# Fitting a nanobody to a RelE/StbE toxin

The surface this nanobody covers combines a helical face, a stretch of strand and neighboring loops, with hydrophobic side chains lying among charged and polar ones. It belongs to a Duganella mRNA interferase toxin of the RelE/StbE family, part of a type II toxin-antitoxin system. All structures and effects described here come from a structure prediction model, and real binding may differ.

Target sequence: MNARWTRRAAQDRKSLFDYIEQRSVEGAISTDEEIRKMATLIADFPHLGHQGRVSGTFEFDITKQIVLVYRLRPRLQVVEFLRVIHTRRDFP

Starting nanobody: QVQLQESGGGLVQAGGSLRLSCAASGNTDNLLLMGWYRQAPGKEREFVAAITSGGNTAYADSVKGRFTISRDNAKNTVYLQMNSLKPEDTAVYYCASGAFKYWGQGTQVTVSS

Predicted complex (target, then binder):
Amino acid sequence: MNARWTRRAAQDRKSLFDYIEQRSVEGAISTDEEIRKMATLIADFPHLGHQGRVSGTFEFDITKQIVLVYRLRPRLQVVEFLRVIHTRRDFP
Amino acid sequence: QVQLQESGGGLVQAGGSLRLSCAASGNTDNLLLMGWYRQAPGKEREFVAAITSGGNTAYADSVKGRFTISRDNAKNTVYLQMNSLKPEDTAVYYCASGAFKYWGQGTQVTVSS
């Protein structure tokens, strides 16, 4: 399937990048690369994630602090990323 | 800093089996996804299999039903059981972790007819 990012999920990615960048530019770049690579893998293997807290969604833990929330749009052959969640605002 | 060490590769006859291991060391607290990629000569590195710390798995279509990925979270070790091997499975097999930030050095698997 193809990965698609909602406006809210794209905003979440930018917000996370800006947050990490205040501590480490390299860390922000590395983390965003990990997010992109995982989204590509999930688009091919959507059941790697577990059932999400919201009905009809799935969640994939990139780290213990960073979670991708997504849903399947099978008729469109799309995995749609809805959120990128920090489980805590205090990142390492 | 995570170090990945593969083992278990070698030469095997078609139809045979091998079991690869990948041991992770260093700062292993966030190794939520571990997996295997392979690269044959003249080809791009391709996905083989992955497993989450919760036990969810994914397999490339070319290996589904023949390969089984498993993991021992206490040892931070992932295994790839490769059965019914074909010459097309000949490649260097790489362990990967940390959303593919960390890679091992690779282990050669050669399947002869």

Residues are numbered sequentially along each chain, not by an antibody scheme. Each trial makes one swap in the nanobody and is compared with the running best.

## Trial 1: L33→V

L33→V makes predicted binding much weaker. In CDR1, L33 rests against the target's M38 and F60, and with valine the model finds no reliable pose. Valine is also hydrophobic, but it is shorter and branches nearer the backbone, so it probably cannot span this patch.

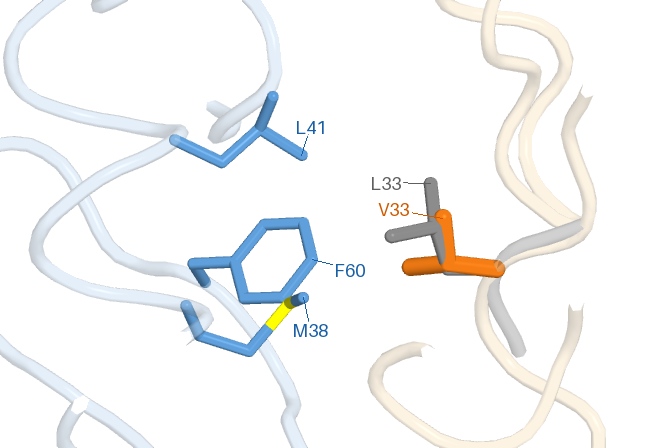
L33→V laid onto the earlier pose near target M38, L41 and F60, with the old side chain gray, the new one orange and target residues blue. In every panel, a dashed line is a polar contact in that particular model; the text follows the consensus of the predictions, so the two can differ.

## Trial 2: K101→L

With K101→L, the nanobody is far less likely to bind, by the model. The CDR3 lysine donates a hydrogen bond to the target's S30, while the leucine variant has no convincing placement. Leucine offers neither a donor nor a positive charge, which may matter beside this acidic stretch of helix.

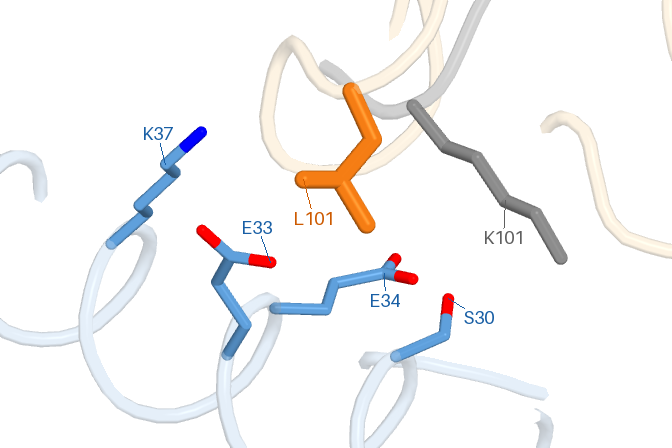
K101→L with target S30, E33, E34 and K37.

## Trial 3: S53→Y

Predicted binding is stronger after S53→Y, and this variant becomes the running best. Neither serine nor tyrosine at this CDR2 position touches the target consistently, so the contacts do not explain the gain.

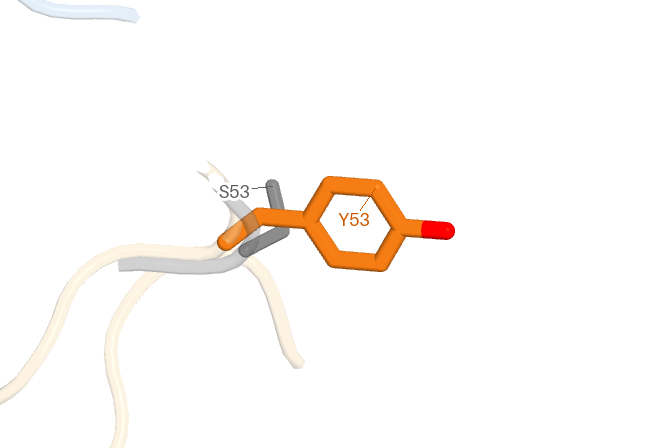
S53→Y, with no target residue near enough to draw.

## Trial 4: T52→F

T52→F leaves the design much less likely to bind, by the model. T52 in CDR2 sits against the target's L48, and phenylalanine yields no dependable pose. Although a ring could suit a leucine partner chemically, there may be too little room for one.

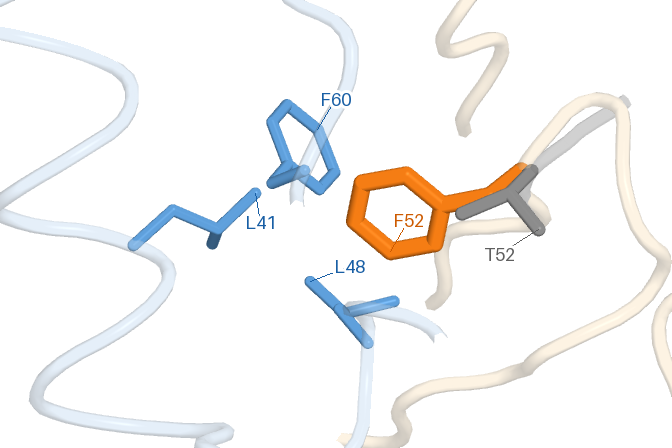
T52→F laid onto the earlier pose near target L41, L48 and F60.

## Trial 5: T52→K

T52→K weakens predicted binding. Lysine trades threonine's contact with target L48 for one with target F60, and the nanobody's F100 loses touch with target M38. Both replacements for T52 are larger, suggesting a tight site that a flexible chain disturbs less than a rigid ring.

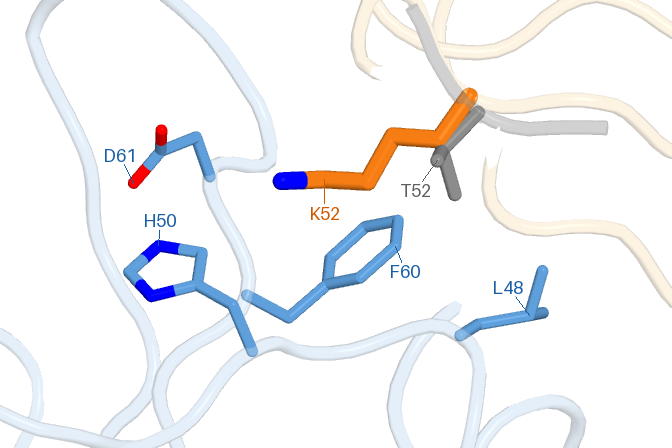
T52→K with target L48, H50, F60 and D61.

## Trial 6: L33→V

L33→V, now in the design carrying Y53, again gives much weaker predicted binding. Leucine's packing against target M38 and F60 gives way to an uncertain pose. Seeing this in two backgrounds supports the idea that leucine's reach matters.

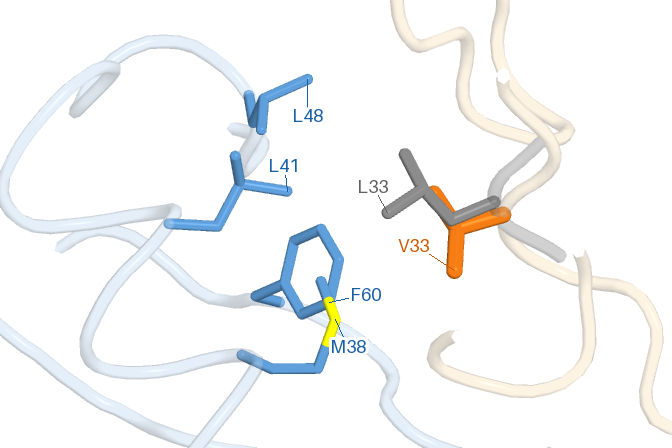
L33→V with target M38, L41, L48 and F60.

## Trial 7: A99→I

After A99→I, predicted binding is about the same, and alanine stays. In CDR3, A99 touches the target's E34 and M38. Isoleucine keeps both and adds K37 and I62, but the nanobody's L33 and F100 both lose contact with M38. The gains and losses may simply cancel.

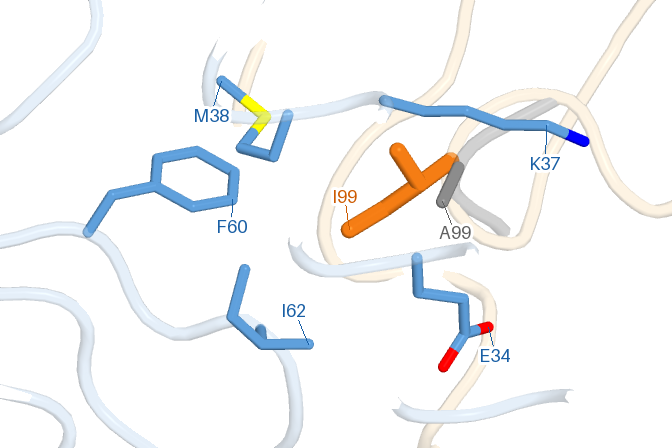
A99→I with target E34, K37, M38, F60 and I62.

## Trial 8: N56→S

The N56→S variant is less likely to bind, by the model. N56 in CDR2 hydrogen-bonds to the backbone of target L48 and G49 while also leaning on L48. Serine keeps the packing but loses the bonds, probably because its hydroxyl cannot reach as far as the amide.

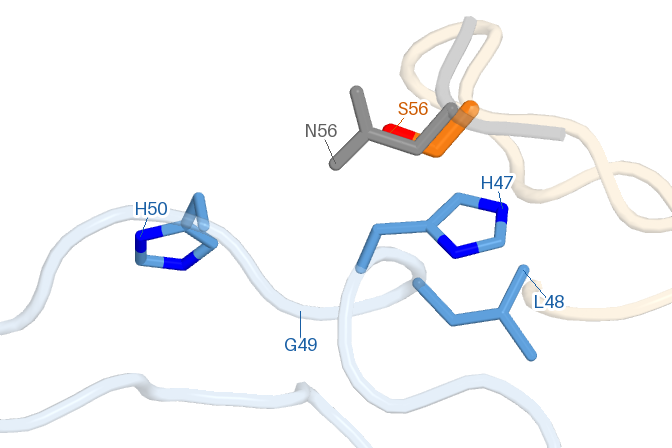
N56→S with target H47, L48, G49 and H50.

## Trial 9: A58→F

Predicted binding falls sharply with A58→F. The small methyl group of this CDR2 alanine nestles against the target's F45 and L48, whereas the model cannot place the phenylalanine variant with confidence. A contact already close enough for a methyl group may leave no space for a ring.

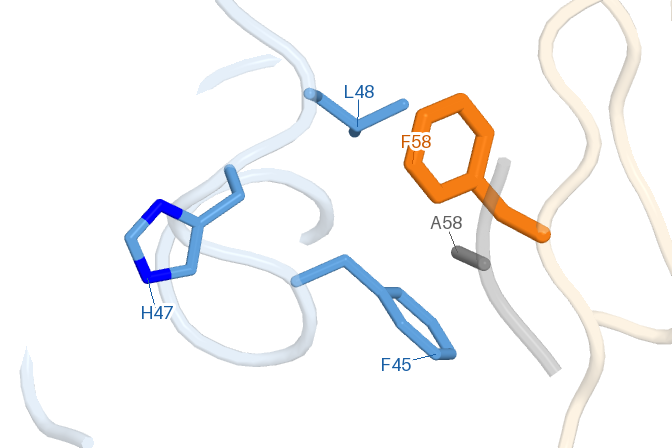
A58→F with target F45, H47 and L48.

## Trial 10: G98→E

G98→E gives weaker predicted binding. G98 in CDR3 only grazes the target's E34, and glutamate makes no lasting contact. Repulsion between the two acids is possible, as is a loop shape that depends on glycine.

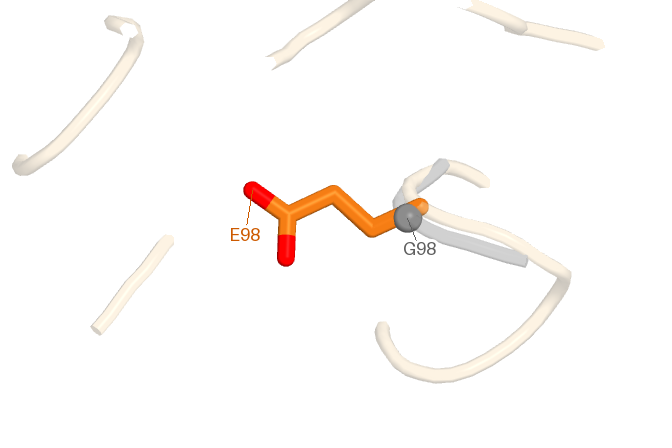
G98→E, with no target residue near enough to draw.

## Trial 11: A58→Y

By the model, A58→Y makes binding far less likely. Alanine's fit against target F45 and L48 is again replaced by an unresolved pose. Tyrosine adds a hydroxyl to the ring tried earlier, which would do nothing to relieve crowding.

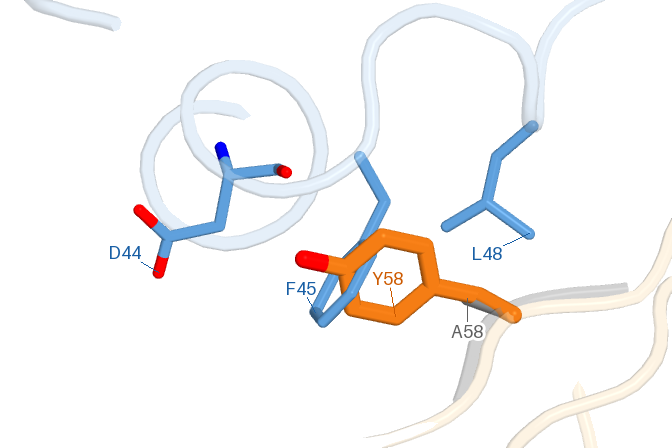
A58→Y laid onto the earlier pose near target D44, F45 and L48.

## Trial 12: L32→N

L32→N strengthens predicted binding and joins Y53 in the running best. In CDR1, leucine lies against the target's D61 and T63; asparagine instead hydrogen-bonds to the backbone of D61. The nanobody's N30 also gains a bond to the backbone of target K64, though its L33 loses contact with F60 and its F100 with M38. An amide plausibly suits this polar stretch of strand better than a hydrocarbon, since it can pair with exposed backbone groups.

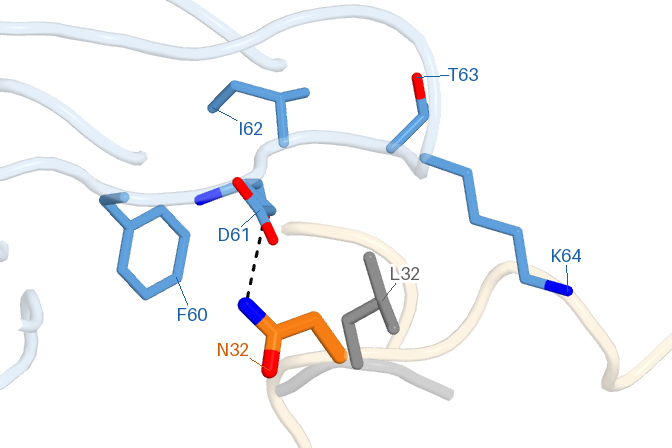
L32→N with target F60, D61, I62, T63 and K64.

## Trial 13: A58→R

With A58→R, predicted binding is much weaker. Arginine gives no trustworthy pose where alanine meets target F45 and L48. Two rings and a long charged chain now share this outcome, pointing to size as the common problem.

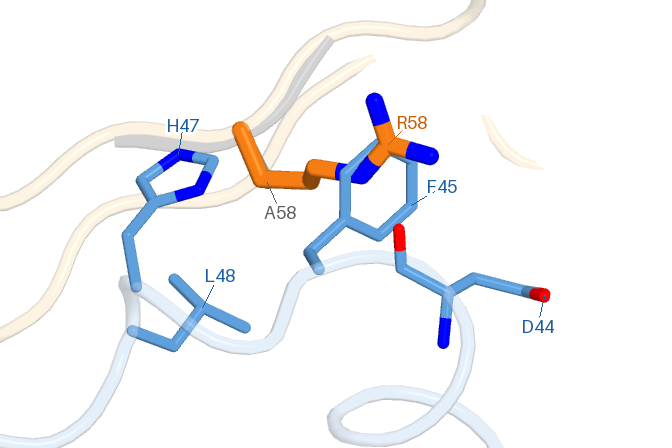
A58→R laid onto the earlier pose near target D44, F45, H47 and L48.

## Trial 14: F100→W

F100→W makes the nanobody more likely to bind, by the model, and is carried forward. In the running best, this CDR3 phenylalanine packs only against the target's K37. Tryptophan settles onto M38 and L41 instead, and the nanobody's L33 regains its contact with target F60. The broader ring probably covers the helix's hydrophobic face more fully.

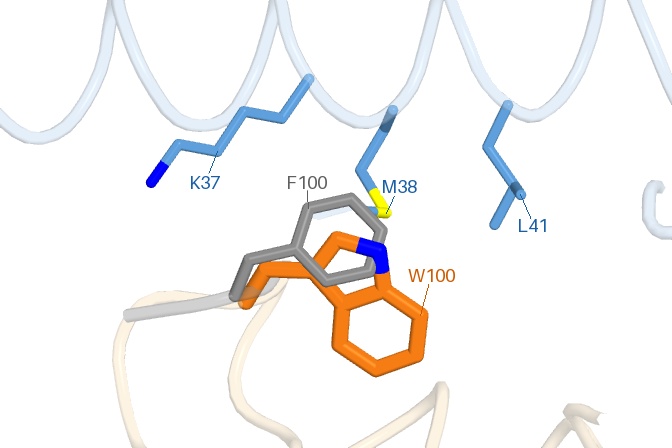
F100→W with target K37, M38 and L41.

## Trial 15: G98→L

Predicted binding weakens with G98→L. Like glycine, leucine only brushes target E34, and it adds faint contacts with I62 and T63. The nanobody's L33 picks up target L48, but its D29 loses a backbone hydrogen bond to target K64. Since acidic and hydrophobic swaps both fare worse, glycine's small size or flexibility is a likelier explanation than charge alone.

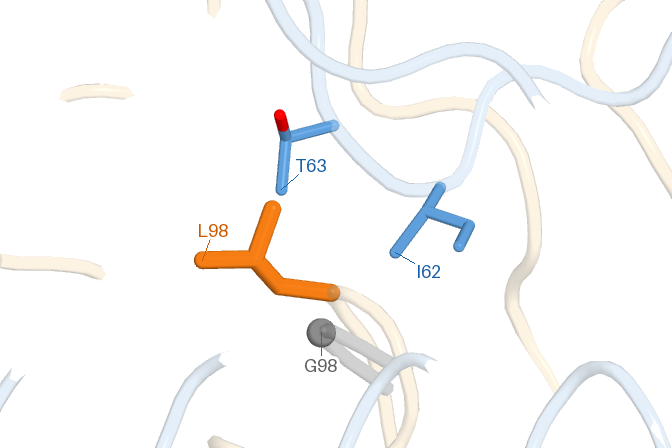
G98→L with target I62 and T63.

## Trial 16: Y59→M

Y59→M leaves predicted binding essentially unchanged, so tyrosine remains. Either side chain at this CDR2 position only skims the target's F45, which suggests little depends on it.

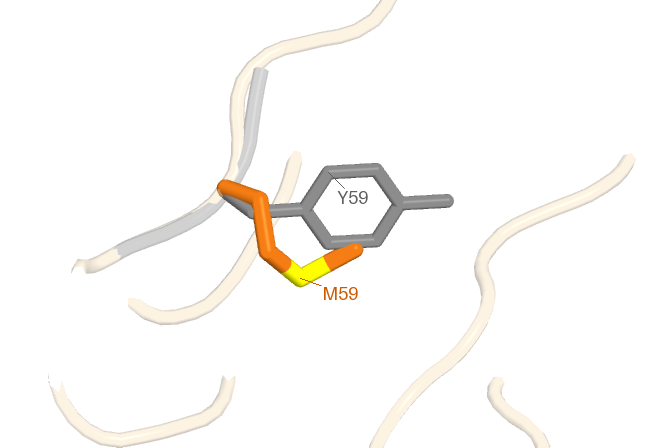
Y59→M, with no target residue near enough to draw.

## The resulting design

The best design overall carries S53→Y, L32→N and F100→W. Its predicted binding is much stronger than the starting nanobody's, and the model is confident in its interface.

Final nanobody: QVQLQESGGGLVQAGGSLRLSCAASGNTDNLNLMGWYRQAPGKEREFVAAITYGGNTAYADSVKGRFTISRDNAKNTVYLQMNSLKPEDTAVYYCASGAWKYWGQGTQVTVSS

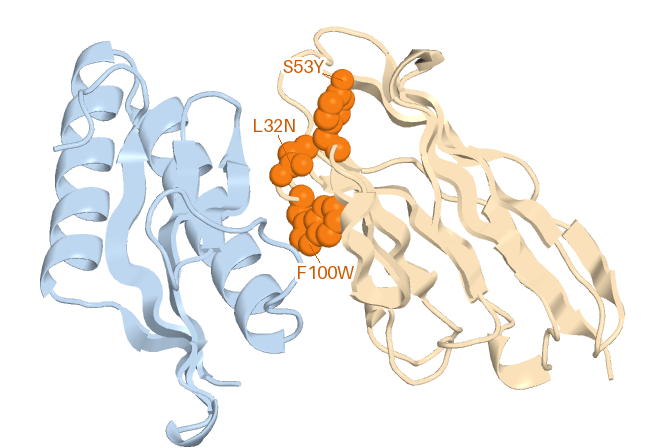
The whole final complex, with the target pale blue, the nanobody pale orange and the side chains that differ from the start as orange spheres.

## What this target wants

The predictions favor hydrophobic cover for the target's M38, L41 and F60, supplied by leucine at nanobody position 33 and tryptophan at 100. The framework's F47, never varied, extends that cover across target L41 and F45.

Around this patch, they favor polar partners. The nanobody's N32 bonds to the backbone of target D61, its N56 to that of L48 and G49, and its D29 and N30 to K64. Its K101 ends up in a salt bridge with target E34. Tyrosine is also preferred at nanobody position 53, for reasons the contacts leave open.

The predictions argue against enlarging the nanobody's T52 or A58, which meet the target's L48 loop, or its G98. They also disfavor shortening L33 or N56 and exchanging K101 for leucine. Extra bulk at position 99 brings no predicted gain, even though it touches more of the target.